# Designing a minibinder against a bacterial cupin

The surface this binder covers is a patch of β-strands bordered by loops, mixing aromatic and aliphatic side chains with several glutamates. It belongs to a bacterial Cupin 2 domain-containing protein. All structures and outcomes here are a model's predictions, plausible but untested by experiment.

Target sequence: MRIGHLLEHAGNSEGESFQALVDRPGVRVERIVSSGMCPSPAGFWYEQAEAEWVMVVSGEARLRFQDGERVVHLRPGEWVDIAPGEKHRVDWTLPEGVTVWLAVFYA

Starting 65-residue binder: QSIYRILNKHRSLMKEYGITNIEMVQEMYVEVAQDRGESTSEKHSDPIMEEAIERVAEIVKKANQ

A model of the two together, with the target as the first chain:
């Protein structure tokens, strides 16, 4: 049995950090920490083969999806389920403090 | 997902070249991807990021001459 807390040791660092909590066939669970504002550079789009369910646990963030130019603003407890191959980027994260995300990658 | 998932895999290379301007590397990554006609996704990211870091290192080296 392993016990943890998503908000503990979420100290400030430069940029974003990624911590694997679960890494099993067919599923990966990560804590993501964005230190202050972490926008993507112009022209950057992320695309992945896995589906991703992602929630903001603390802080605040905005995701942008290339298709339809959709914007999804996420506050604590809010989530989005990103389909495989769906191009997206982090547009903005809360400048003051950290934003903590829980991400689930699944097939 | 963000460019930091790609960039973090190459932080030791940036440190080896003495690069501290992360934004410049991020912008160069997009430029190199465009020059190669490739997407910015993680699938092709390692050679794109390595070239971006090398180009930034050359710019910084010239600026210090």
């Amino acid at each position: 049995m392993r016990i943890g807390h998503l908000l503990e040791h979420a100290g400030n660092s430069e940029g974003e950090s990624f911590q694997a909590l679960v890494d099993r066939p067919g599923v990966r669970v990560e804590r993501i920490v964005s230190s202050g504002m972490c926008p993507s550079p112009a022209g950057f789009w992320y695309e992945q083969a896995e589906a991703e369910w992602v929630m903001v646990v603390s802080g605040e963030a905005r995701l942008r999806f290339q298709d339809g130019e959709r914007v999804v603003h996420l506050r604590p407890g809010e989530w989005v389920d990103i389909a495989p191959g769906e191009k997206h980027r982090v547009d903005w994260t809360l400048p003051e403090g950290v934003t903590v995300w829980l991400a689930v990658f699944y097939a | 997902q963000s460019i930091y998932r790609i960039l973090n895999k190459h932080r030791s290379l940036m440190k080896e070249y003495g690069i501290t301007n992360i934004e410049m590397v991020q912008e160069m990554y997009v430029e190199v991807a465009q020059d190669r006609g490739e997407s910015t996704s993680e699938k092709h990211s390692d050679p794109i990021m390595e070239e971006a870091i090398e180009r930034v290192a050359e710019i910084v080296k010239k600026a210090n001459q």

Each variant is compared with the parent, the best design so far. Substitutions are always in the binder, and the residues they contact are the target's.

## The loop rim and the strand pocket

The first variant combines V30R and E42Y. V30, on helix 2, rests against the target's P41, G43 and F44, while the binder's loop residue E42 packs and hydrogen-bonds with Y46. The pair is predicted to be very harmful, and the model finds no reliable binding pose. A long, charged arginine may suit this nonpolar rim poorly, though E42Y could also be responsible.

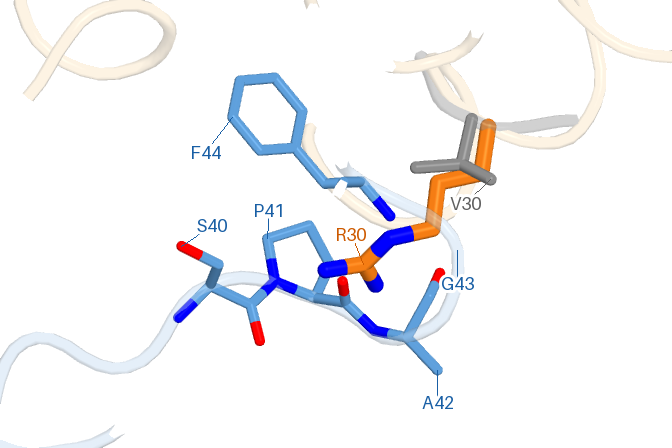
V30R, overlaid on the earlier design's pose, near target P41, G43 and F44, with the old side chain gray, the new one orange and the target blue. Dashes in these pictures mark polar contacts in a single prediction; the text follows the consensus of the predictions, so the two can differ.

Next come Q1H and S41G. Q1 lies against the target's Y46 and F105, with a backbone hydrogen bond to H88, and S41 touches E47. Computed binding goes up, and this becomes the parent. H1 hydrogen-bonds to E16 and nestles among F18, I32, V90 and W101, a pocket that seems suited to a flat ring with polar edges. The binder's G41 and E42 now pair backbone to backbone with the target's W45 and E47, perhaps helped by glycine's flexibility. Either substitution could carry the gain.

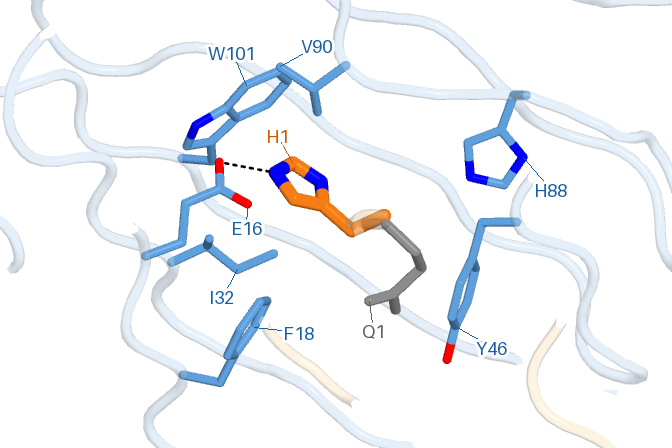
Q1H beside target E16, F18, I32, V90 and W101.

## The edge around target E14

Y4L arrives with R11K. On helix 1, Y4 covers the target's G15, E16 and F18, and R11 forms a salt bridge with E14. This variant ranks far worse. L4 no longer reaches F18, K11 has no lasting contact, and H1 also slips off F18. Leucine probably offers too little flat surface, and lysine may not reproduce arginine's reach.

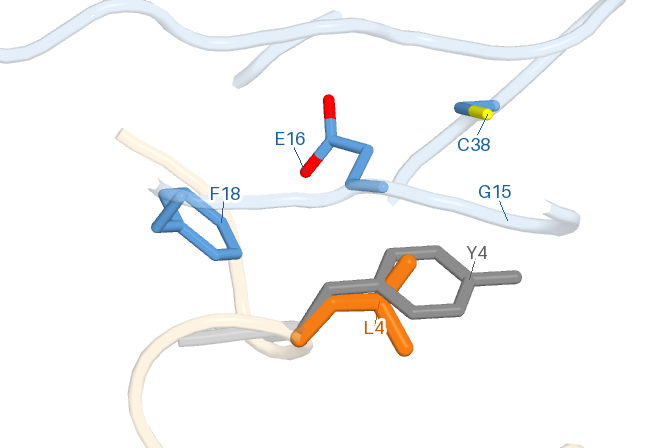
Y4L with target G15, E16 and F18.

Another variant carries Y4W, I22T and E38L. Y4 has the same contacts, I22 only grazes the target's E14, and E38 has no steady partner. The combination is computed to be favorable, and all three substitutions pass into the parent. W4 keeps tyrosine's contacts and extends to E14, T22 hydrogen-bonds to E14, and L38 stays off the target. The larger ring and the new hydroxyl are both plausible contributors.

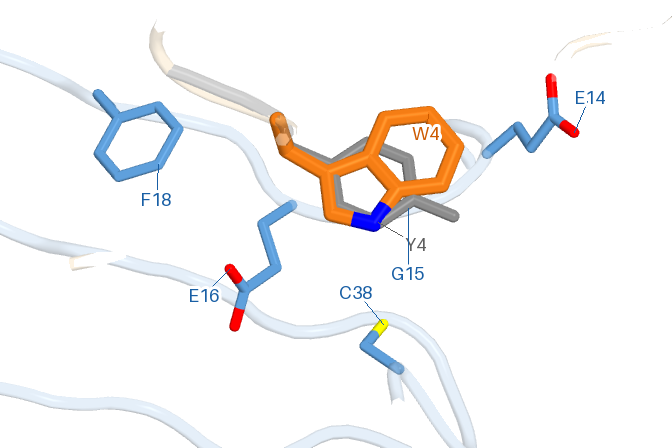
Y4W with target E14, G15, E16 and F18.

## The patch around target P41 and F44

I6Y, Q26A and V30I alter residues that touch, respectively, the target's F44 and Y46, its P41, and its P41, G43 and F44. The result is expected to be a much weaker binder. Y6 and I30 keep the same partners, while A26 nearly loses P41. Thinner cover on the proline or crowding by the larger residues may matter, but the contacts don't settle it.

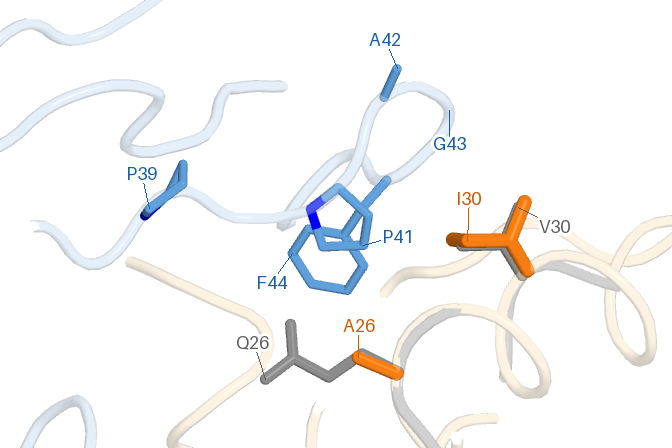
V30I and Q26A near target P41, G43 and F44.

N8H, Q26V and Y29F change a hydrogen bond donor to the target's E16 backbone and two residues lying on P41 and F44. Computed binding drops sharply. No trustworthy pose emerges, so the cause can't be located.

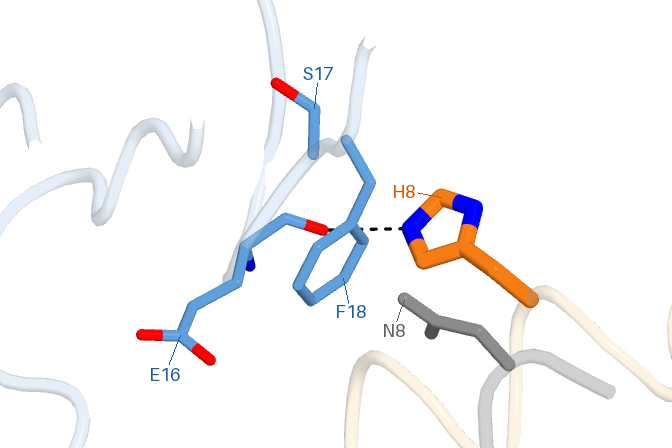
N8H near target E16, S17 and F18.

## The pocket and the acidic edge

H1R and T22I replace the pocket histidine and the threonine bonded to the target's E14. The variant ranks worse. R1 gains a salt bridge with E16 but gives up F18 and V90, and I22 hardly reaches E14. Charge pairing apparently fails to offset the lost packing and hydrogen bond.

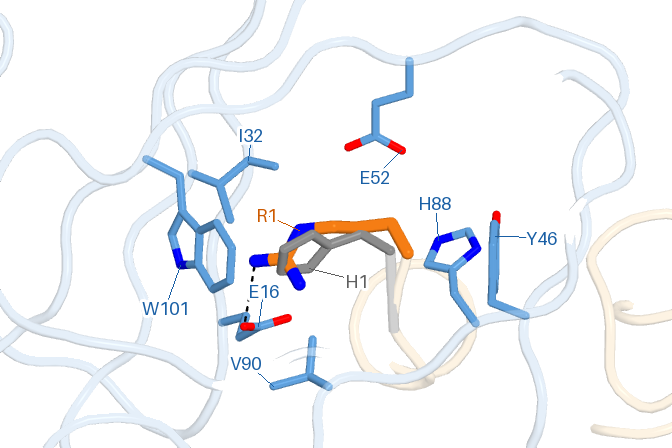
H1R among target E16, I32, Y46 and W101.

H1R is also paired with R11E, changing the pocket residue and the arginine that bridges to the target's E14. This is predicted to be harmful. R1 again pairs with E16, now losing F18, V90 and W101. E11 makes no stable contact, as might be expected of one acid placed near another.

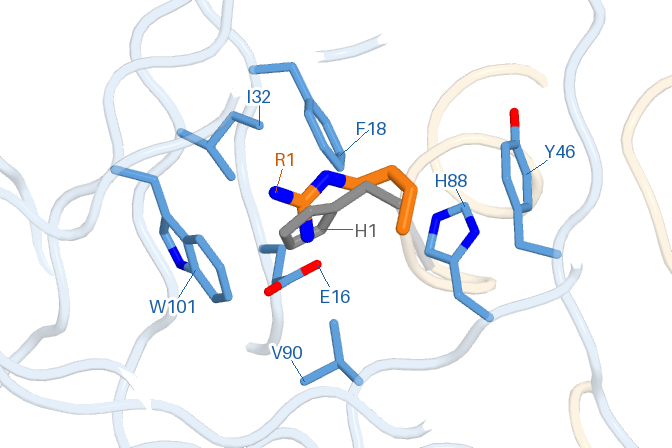
H1R with target E16, F18, I32 and Y46.

## The pocket and the F44 loop

In H1I, I3L and Y29F, the original residues fill the pocket, cover the target's P41 and F44, and lean on F44, respectively. The set is computed to be strongly unfavorable. I1 touches only H88, and although L3 and F29 keep their partners, the binder's I6 loses F44 and Y46. Being hydrophobic does not appear sufficient at position 1.

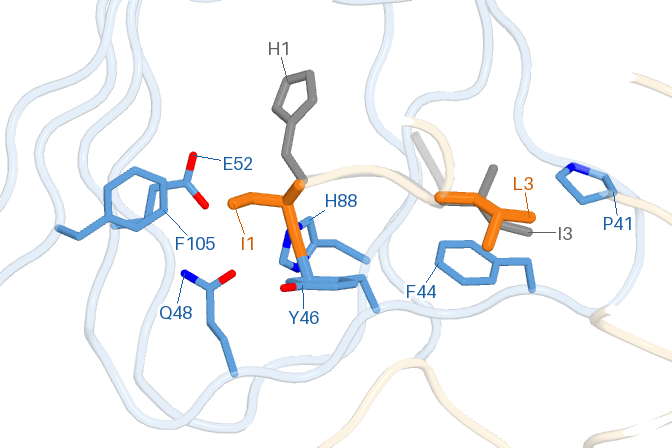
H1I and I3L with target P41, F44, Y46 and H88.

I3L comes next with S39R. I3 sits on the target's P41 and F44, and S39 just brushes E47. This variant ranks far below the parent. L3 keeps both contacts, while R39 bridges to E47 but approaches the positive K87. Repulsion is one possible cause, and leucine's different branching is another.

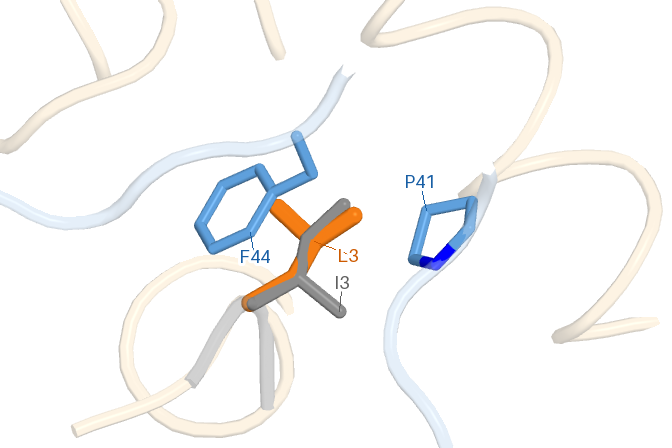
I3L against target P41 and F44.

I6T and T40S shrink two residues touching the target's F44. I6 also meets Y46, and T40 hydrogen-bonds to the W45 backbone. A much weaker binder is expected. T6 loses contact, S40 loses the hydrogen bond, and H1 parts from E16, F18 and V90. Trimming support along this loop may shift the pocket residue too.

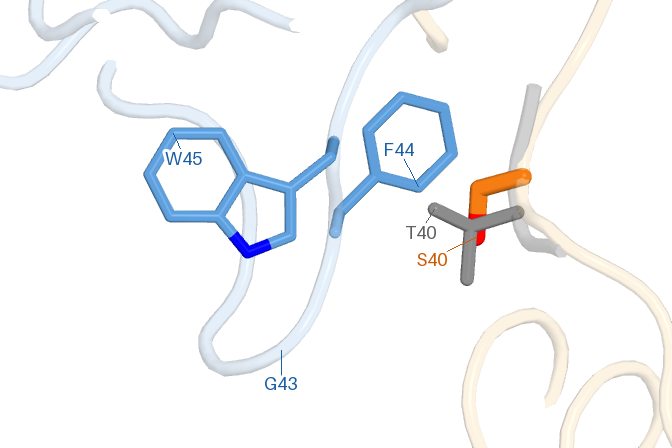
T40S beside target G43, F44 and W45.

T22R, Q26W and T40D replace residues that contact the target's E14, its P41, and its F44 and W45. Computed binding goes down steeply. R22 makes a salt bridge with E14 and W26 spreads over the target's S40 and P41, but D40 lacks the bond to W45, and the binder's I6 and V30 come off F44. The added contacts seem to come at the cost of that central packing.

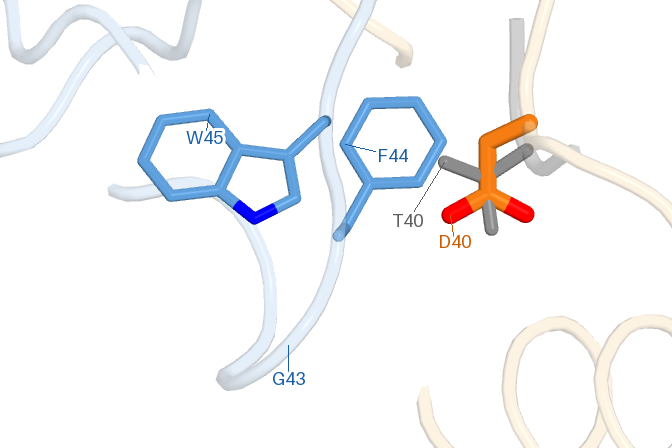
T40D beside target G43, F44 and W45.

## Helix 1 and its neighbors

R5H, N8Y and V30A are tested together. R5 lies on the target's F18 and pairs with E30, N8 bonds to the E16 backbone, and V30 covers the P41 to F44 rim. The variant ranks far worse, with no dependable pose. A lost salt bridge, added bulk or reduced packing could each contribute.

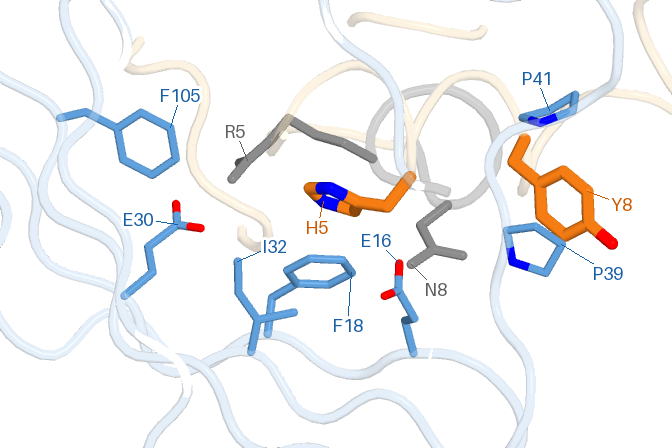
R5H and N8Y near target E16, F18 and E30.

H1M and T40G replace the pocket ring and the threonine touching the target's F44 and W45. They are predicted to be very harmful. M1 turns toward E52, V54 and H88, keeping only W101 of histidine's partners. G40 bonds to W45 through its backbone but no longer packs on F44. Both sites plausibly need the shape of the original side chain.

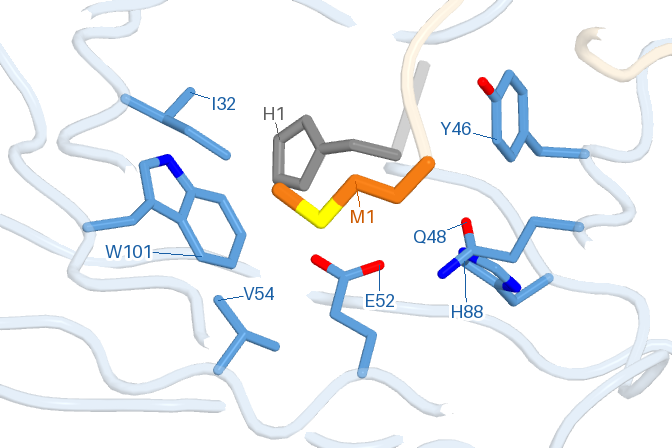
H1M with target E52, V54, H88 and W101.

I3Y and Q26D alter two residues on the target's P41, with I3 also touching F44. The pair is computed to be unfavorable. Both keep their partners, yet H1 trades its bond to E16 for E52, and W4 and R11 lose E14. A bulkier residue 3 may displace helix 1.

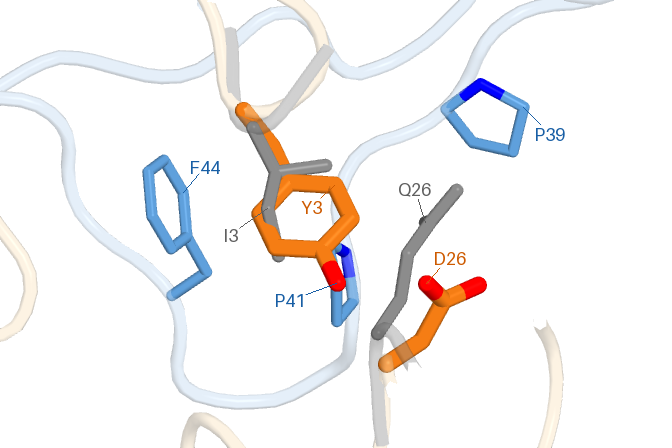
I3Y and Q26D near target P41 and F44.

H1R, R5K and Y29Q change the pocket residue, the salt bridge to the target's E30 and a ring resting on F44. Computed binding falls a long way, and the model cannot place the binder with confidence. Even with position 5 still positive, replacing two rings may remove too much packing.

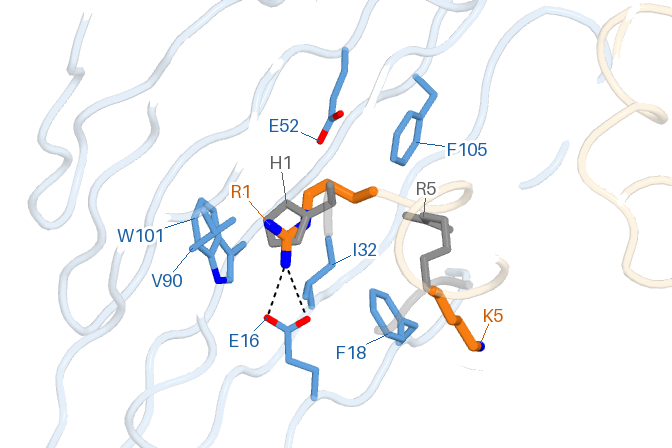
H1R and R5K near target E16, F18, I32 and W101.

H1Y, R11K and V30L replace residues contacting the pocket, the target's E14 and the P41 to F44 rim. This is expected to be a far weaker binder. Y1 retains F18, I32 and V90 but loses E16 and W101, K11 again misses E14, and L30 loses G43. Similar chemistry apparently does not guarantee a similar fit.

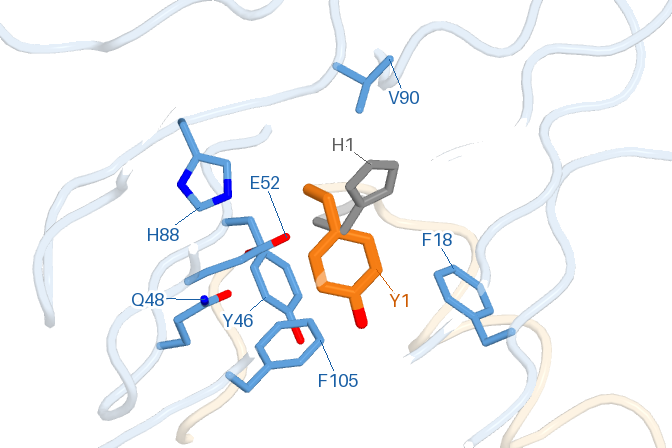
H1Y with target F18, H88 and V90.

W4Y, Y29W and G41H alter the ring spanning the target's E14 to F18, a contact with F44, and the backbone pairing with W45. The variant ranks far worse and has no reliable pose. Tyrosine docked at position 4 in earlier parents, so suspicion leans toward the other two substitutions.

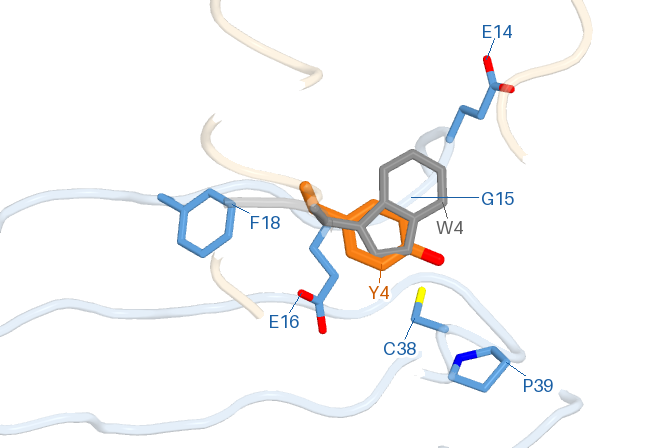
W4Y near target E14, G15, E16 and F18.

## What the target wants

The best design carries Q1H, Y4W, I22T, E38L and S41G. It ranks far better than the start, and its interface is predicted with confidence.

Final sequence: HSIWRILNKHRSLMKEYGITNTEMVQEMYVEVAQDRGLSTGEKHSDPIMEEAIERVAEIVKKANQ

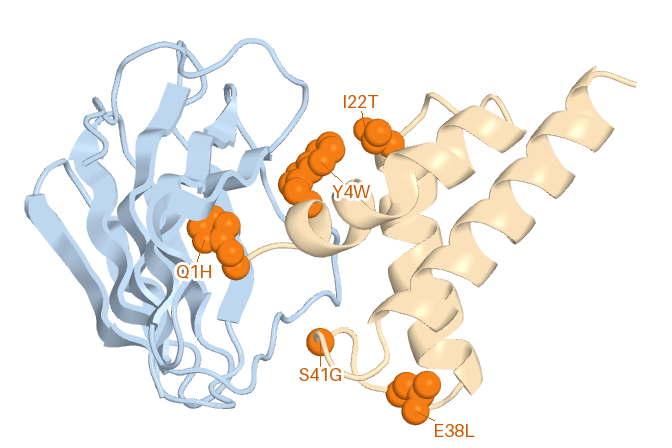
The final complex, with the target pale blue, the binder pale orange and the side chains changed from the start as orange spheres.

No substitution was tested alone, so these preferences are inferences. The predictions favor histidine at binder position 1, where it both packs in the target's F18, I32, V90 and W101 pocket and bonds to E16. They favor a broad aromatic at 4, arginines at 5 and 11 for the target's E30 and E14, and small polar residues at 8 and 22, asparagine and threonine, for hydrogen bonds.

Around the target's P41 and F44, they favor closely fitted packing from the binder's I3, I6, Q26, Y29 and V30. The binder's loop does best with threonine at 40 and glycine at 41, both bonding to the target's W45.

The predictions argue against swapping arginine for lysine, resizing the residues around F44, and adding salt bridges at the expense of existing packing.